Designing a minibinder against a UspA domain-containing protein from Actinomycetes

Target sequence: MTVLIGYVPTPVGEAALEAGLVEAAAHGDDAVILNSPRRGSTVDANLVGPEAEARLVAAAAERGVTASVDHAEHGADIVDAFSTAIERTGARLVVIGLRRRSPVGKLVMGSDAQRLLLELDAPVLAVKPAR

Starting minibinder: QLLDDKNPFLMLKFVSKEIAKKDREVKESFTFGGKTYNFTYKVKKGVSKSSGILAIDDKGNAEFVQLN

Predicted starting complex, target first:
């Protein structure tokens, strides 16, 4: 079986990676790490290049998980990108990160995380980074 | 809404695609990080998909909200 992990090189993406690899290891699954750059993105530096891909695959292997890095189609809507990846991989679970709330408030789920939780036709695990 | 009333540490959306032939309650569990979280949801006759969100705060309190 396959765990699909939504990843960007930020604390939110690292939380998703950690949780997704733990889950995959526990069930003997492989992992697909989906790097999904967004059109109006506030973090264009979130693209994963070849060296980062190698590090992600190595991190998975340290947990006994076979992983690959995949990239969303350029310009794709985030729900569409994840849906396409689910169909391609047969993923049983999608893992994403939750953004921490500002200092004055509660945890605020970003619009992407909310859309993925509500709109994907698949199980979704969302986790916040450790502090 | 669930997100506004809690400080969730972990959220799981579950999805069941079984078509229920009768109204009934279903018990489910989710294990993560060595902890098991139990929840119950209702399925209605003829509904082709059931889904809900399990939200867990940083104190380990769990709340389940069924979506359909």
């Amino acid at each position: 079986m396959t765990v699909l992990i939504g990843y960007v090189p930020t604390p939110v993406g690292e939380a998703a990676l950690e949780a997704g690899l733990v889950e995959a290891a526990a069930h003997g699954d492989d992992a697909v790490i989906l790097n999904s750059p967004r059109r109006g993105s506030t973090v264009d530096a979130n693209l994963v290049g070849p060296e980062a891909e190698a590090r992600l695959v190595a991190a998975a292997a340290e947990r006994g998980v076979t992983a690959s890095v995949d990239h969303a189609e350029h310009g794709a809507d985030i729900v569409d990108a994840f849906s396409t990846a689910i169909e391609r991989t047969g993923a049983r679970l999608v893992v994403i990160g939750l953004r921490r709330r500002s200092p004055v408030g509660k945890l605020v789920m970003g619009s992407d995380a909310q859309r993925l939780l509500l709109e994907l036709d698949a199980p979704v695990l969302a986790v916040k980074p450790a502090r | 809404q669930l997100l506004d009333d809690k400080n969730p540490f972990l959220m799981l959306k579950f999805v069941s695609k079984e078509i229920a032939k009768k109204d009934r309650e279903v018990k489910e569990s989710f294990t993560f990080g060595g902890k098991t979280y139990n929840f119950t949801y209702k399925v209605k006759k003829g509904v082709s998909k059931s889904s809900g969100i399990l939200a867990i705060d940083d104190k380990g309190n769990a709340e389940f909200v069924q979506l359909n």

Nothing here is measured; every structure and outcome is a computed prediction.

Is the binder mutant Pro8Leu/Lys13Tyr a gain in affinity? No, predicted affinity falls sharply, so the starting sequence remains the working design. The binder's loop residue Pro8 rests against target Leu107, while Lys13, on its first strand, hydrogen-bonds to the backbone of target Leu117, Leu120 and Val124. The mutant cannot be placed reliably on the target. Tyrosine may be a poor replacement for lysine's flexible, charged side chain, but either substitution could be responsible.

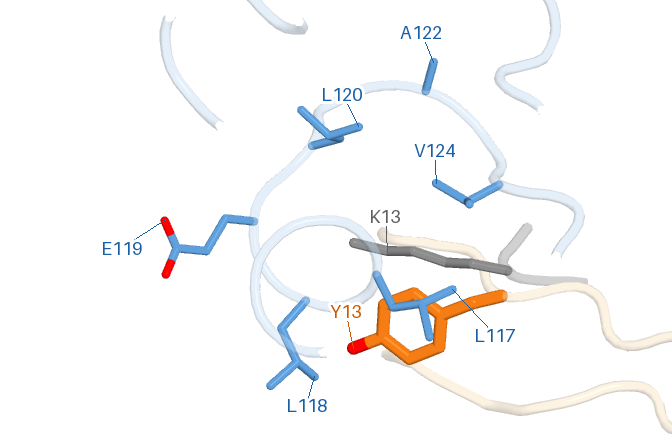
Lys13Tyr near target Leu117, Leu120 and Val124, with the old side chain gray, the new one orange and target residues blue. The close-ups each come from a single predicted structure, whose polar contacts are dashed; the text goes by what most predictions agree on, which may be fewer bonds.

How does Phe32Tyr fare against the target compared with the working design? It fares about equally in the prediction and is not kept. On the binder's second strand, either ring lies against target Ala19 and Leu125, so the added hydroxyl seems to matter little.

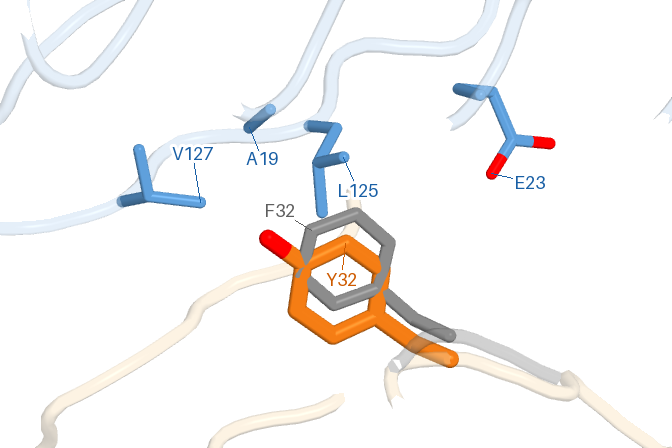
Phe32Tyr beside target Ala19, Glu23, Leu125 and Val127.

Would Met11Leu/Lys49Leu disrupt binding? Yes, predicted binding is severely disrupted, and no dependable bound arrangement emerges. In the working design, Met11 on the first strand nestles among target Leu98, Met109 and Leu117, and the loop residue Lys49 forms a salt bridge with target Asp121. Branched leucine may fit that hydrophobic patch less well than methionine, and it cannot supply lysine's charge; the two effects are not separated.

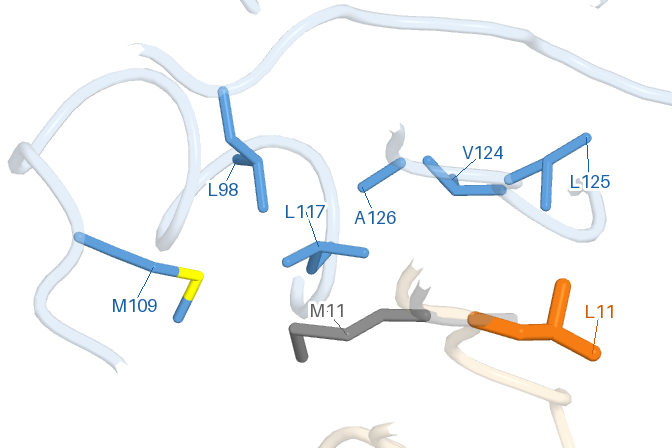
Met11Leu among target Leu98, Met109 and Leu117.

Does Lys13Ala/Thr40Asp increase affinity? No, it reduces predicted affinity and leaves the binder's placement uncertain. Alanine lacks the long side chain with which Lys13 reaches the backbone of target Leu117 and Leu120. Thr40, on the binder's third strand, has no consistent target contact, making the lysine the likelier cause, though the new aspartate could affect the fold.

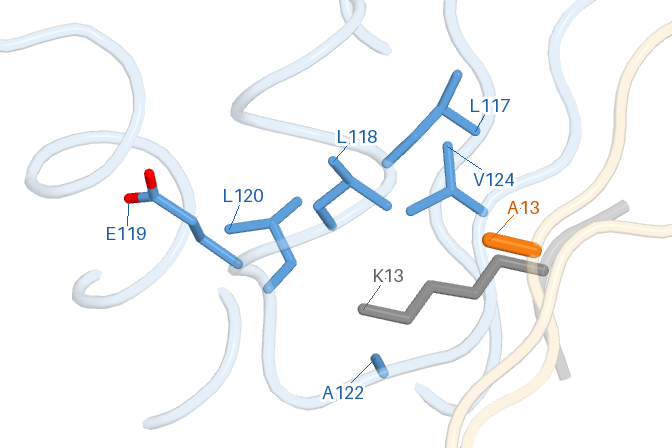
Lys13Ala near target Leu117, Leu120 and Val124.

How does Leu12Tyr compare with the working design? It is predicted to fare better and is carried forward. On the binder's first strand, leucine's contact with target Leu125 gives way to tyrosine's with target Pro123. Aromatic rings often sit favorably against proline, which may explain the gain.

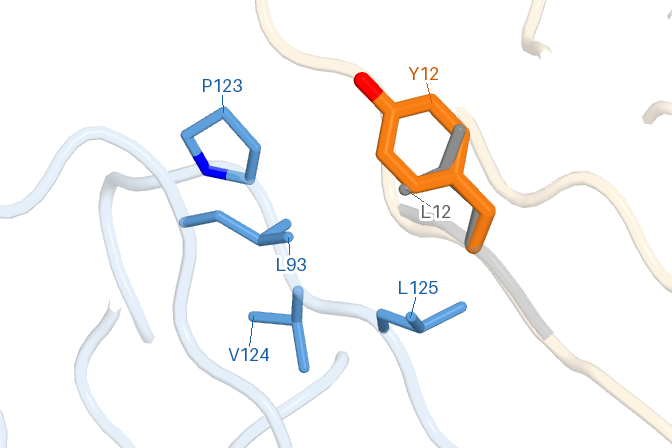
Leu12Tyr beside target Leu93, Pro123 and Leu125.

Would Tyr12Trp/Asp58Arg disrupt binding? Yes, modelled binding weakens. Tryptophan lies against target Leu125 instead of Pro123. Arg58, in a binder loop, hydrogen-bonds to the backbone of target Pro129 but also presses against target Arg131, a like charge. Binder Phe30 and Phe32 lose their contacts with target Leu125 and Ala19, respectively. Repulsion, crowding by the larger ring, or both could be at work.

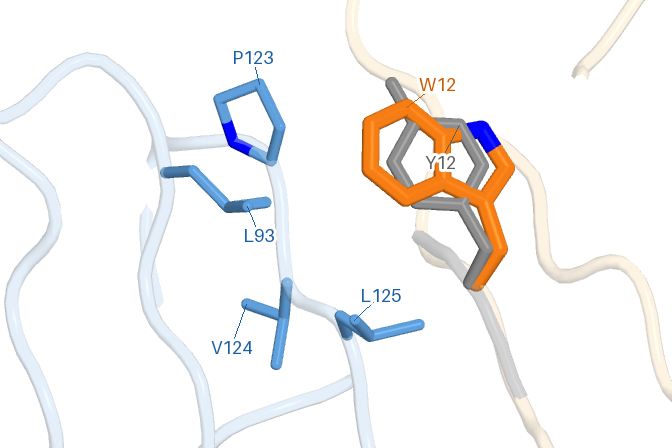
Tyr12Trp beside target Leu93, Pro123 and Leu125.

Is Leu10Val a gain-of-affinity substitution? No, predicted affinity is essentially unchanged, and leucine stays. On the binder's first strand, the shorter valine keeps contact with target Val127 but loses Leu125, while binder Phe32 trades target Ala19 for Val127. These hydrophobic contacts seem able to rearrange at little cost.

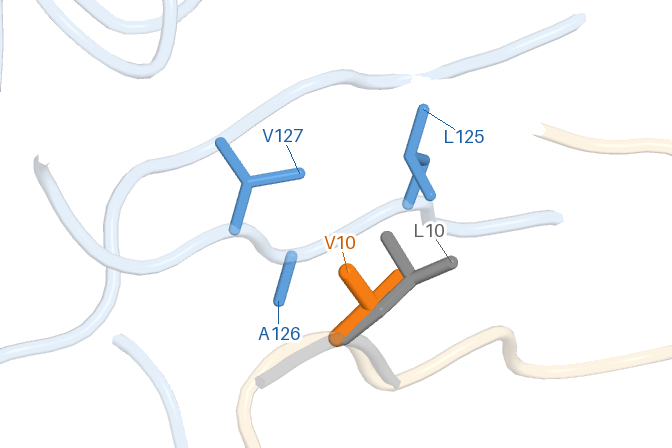
Leu10Val against target Leu125, Ala126 and Val127.

How does the Asn7Glu mutant fare? It is computed to bind about as well as the working design and is set aside. In this binder loop, asparagine's hydrogen bond to target Lys128 becomes a salt bridge, and glutamate also hydrogen-bonds to the backbone of target Arg101. The contacts look better, so they do not explain the lack of gain.

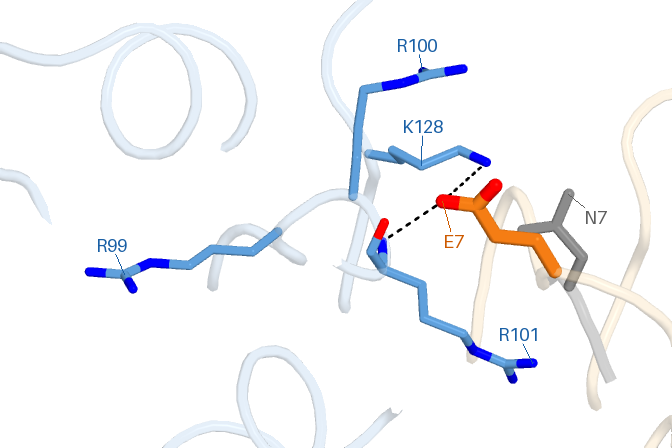
Asn7Glu near target Arg101 and Lys128.

Would Asn7Asp/Leu10Ala disrupt binding? No, it enhances predicted binding, and both substitutions join the working design. Binder Asp7 replaces the hydrogen bond to target Lys128 with a salt bridge. Ala10 only grazes target Ala126 and Val127, giving up leucine's packing, and binder Phe32 switches from target Ala19 to Val127. Glutamate at 7 and valine at 10 produce similar changes without benefit, so the still shorter side chains may fit better, but neither can be credited alone.

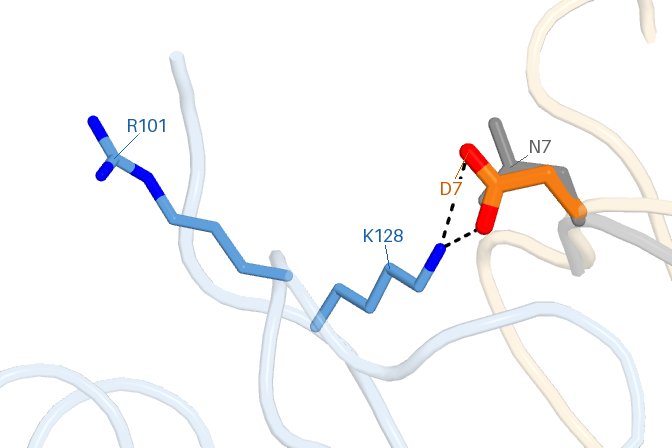
Asn7Asp near target Arg101 and Lys128.

Does Lys6Arg/Lys13Ala raise affinity? No, expected affinity drops. Neither residue at binder loop position 6 engages the target steadily. Ala13 keeps the backbone pairing with target Val124 and still touches Leu117, but the hydrogen bonds to the backbone of target Leu117, Leu118 and Leu120 disappear. Lysine's amino group probably caps the end of the target helix there. New contacts from binder Tyr12 to target Pro123 and binder Val15 to target Asp121 do not make up the difference.

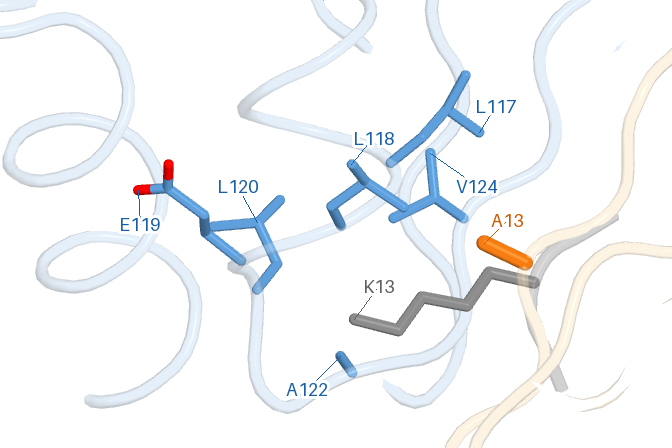
Lys13Ala near target Leu117, Leu118 and Leu120.

How does Phe30Asn fare relative to the working design? It fares far worse in the prediction, with no trustworthy placement on the target. Phe30, on the binder's second strand, normally covers target Leu125. Small, polar asparagine is presumably ill suited to that hydrophobic surface and may also weaken the binder's own core.

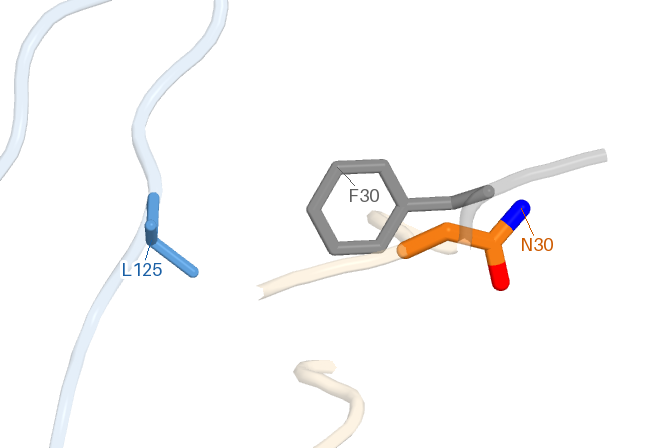
Phe30Asn beside target Leu125.

Would Phe32Ala disrupt binding? Yes, binding is predicted to weaken. The binder's phenylalanine spans target Leu125 and Val127, whereas alanine merely brushes target Glu23. A methyl group appears too small to cover this face of the target strand.

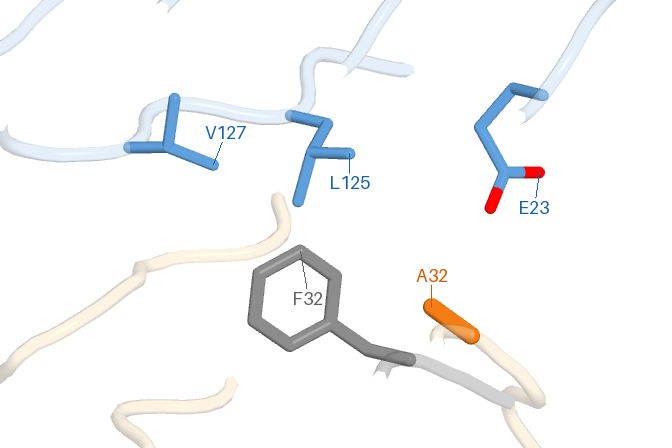
Phe32Ala near target Glu23, Leu125 and Val127.

Is Tyr12Val/Lys13Ile a gain-of-affinity mutant? No, it greatly reduces computed affinity. Val12 settles against target Leu125, whereas the working design's tyrosine now only skims target Leu93, Pro123 and Val124. Ile13 retains the backbone pairing with target Val124, but its side chain cannot hydrogen-bond to the helix end. Binder Met11 also loses target Leu98 and Leu117, and binder Val15 loses target Ala122, suggesting that the pair loosens much of the first strand.

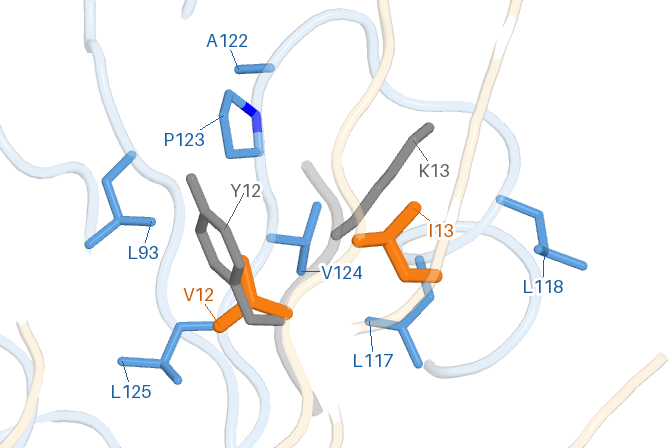
Tyr12Val/Lys13Ile near target Leu117, Pro123, Val124 and Leu125.

How does Leu2Val/Lys13Phe fare against the target? Its predicted binding is far worse than the working design's. Binder loop position 2 loses a faint contact with target Leu118. Phe13 still meets target Leu117 and pairs with Val124, but lysine's hydrogen bonds to the helix end vanish, the binder shifts, and its Met11 parts from target Leu117. Hydrophobic bulk seems unable to replace the amino group, although the valine may contribute.

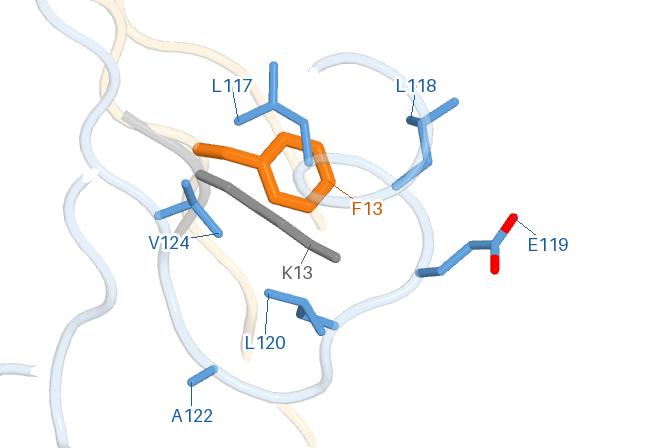
Lys13Phe near target Leu117, Leu118, Leu120 and Val124.

Would Met11Phe/Lys13Pro disrupt binding? Yes, modelled binding suffers badly, and no reliable complex is found. Binder Met11 and Lys13 normally pair, backbone to backbone, with target Ala126 and Val124. Proline lacks both a backbone amide hydrogen and lysine's amino group, while rigid phenylalanine may not fit where methionine meets target Leu98, Leu107 and Leu117. Either could unseat the strand.

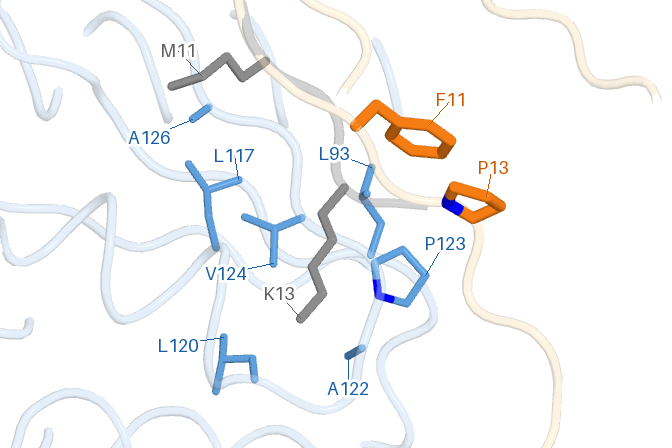
Met11Phe/Lys13Pro, superimposed on the earlier design's pose, near target Leu117, Val124 and Ala126.

Is Phe32Met a gain-of-affinity substitution? No, predicted affinity is about the same, and phenylalanine stays. Methionine keeps the contact with target Leu125, though not Val127. Since tyrosine is also tolerated and alanine does worse, this binder position seems to need hydrophobic reach more than a ring.

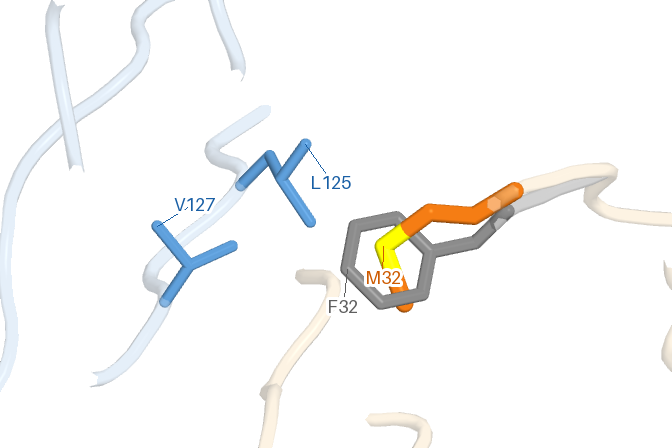
Phe32Met beside target Leu125 and Val127.

How does Tyr12Ala/Phe32Trp compare with the working design? It is predicted to fare far worse. Ala12, like the tyrosine before it, touches the target only lightly. Trp32 keeps target Val127 but loses Leu125, and the salt bridge between binder Lys17 and target Asp121 breaks. Removing one ring while enlarging another may alter how the binder's sheet sits, but their shares are unknown.

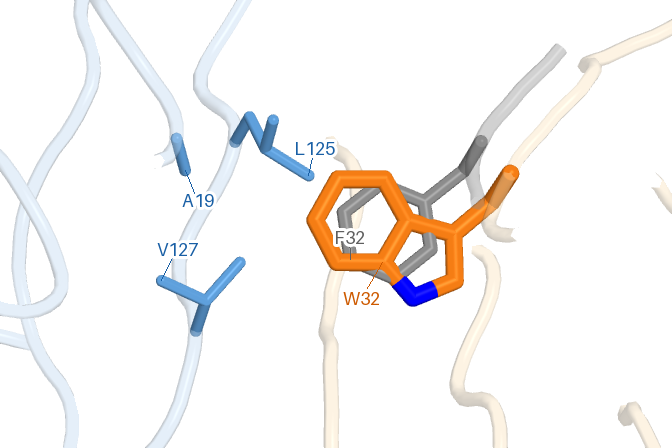
Phe32Trp near target Ala19, Leu125 and Val127.

Would Lys6Val/Phe9Glu disrupt binding? No, it enhances predicted binding, and both substitutions are kept. On the binder's first strand, Glu9 gives up phenylalanine's packing against target Lys128, preserves the backbone pairing with it, and adds salt bridges to target Arg100 and Arg131. Val6 grazes target Arg101, where lysine has no steady contact. Both substitutions make the binder less positive beside a basic patch, so both may help.

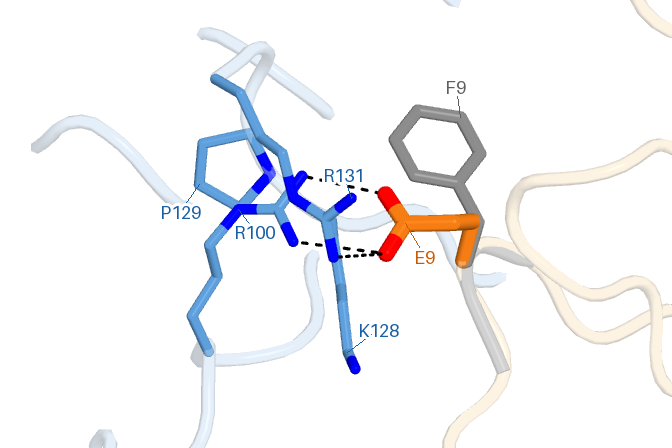
Phe9Glu among target Arg100, Lys128 and Arg131.

The best design overall carries Lys6Val/Asn7Asp/Phe9Glu/Leu10Ala/Leu12Tyr and is predicted to bind far better than the start, with a confidently modelled interface.

Final minibinder: QLLDDVDPEAMYKFVSKEIAKKDREVKESFTFGGKTYNFTYKVKKGVSKSSGILAIDDKGNAEFVQLN

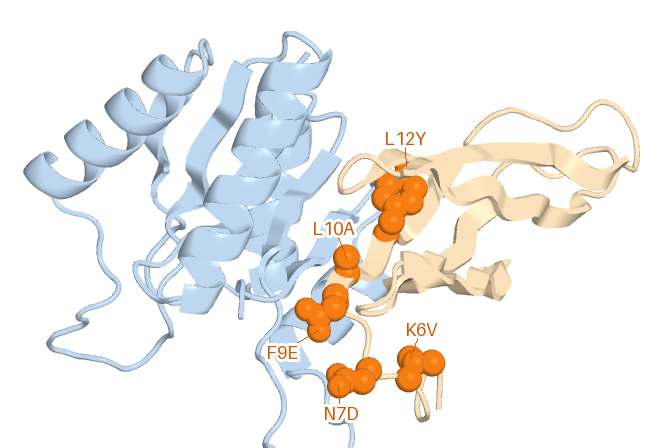
The final complex, with the target pale blue, the binder pale orange and side chains that differ from the start as orange spheres.

What does this target want from a binder? The predictions favor a strand whose positions 9, 11 and 13 pair with the backbone of target Lys128, Ala126 and Val124. Along it, they favor methionine at 11 for the hydrophobic patch around target Leu98 and Leu117, tyrosine at 12, and lysine at 13 for the helix end. Phenylalanine at binder position 30 and phenylalanine, tyrosine or methionine at 32 cover target Leu125, while position 10 can be small. Complementary charges flank this core, with binder Asp7 and Glu9 facing target Lys128, Arg100 and Arg131, and binder Lys17 and Lys49 facing target Asp121.

The predictions disfavor a small polar residue at binder position 30 and alanine at 32. Every mutant that replaces Lys13 or Met11 also does worse, as do those with tryptophan at 12 or 32 or an arginine beside target Arg131, though these warnings all rest on paired substitutions.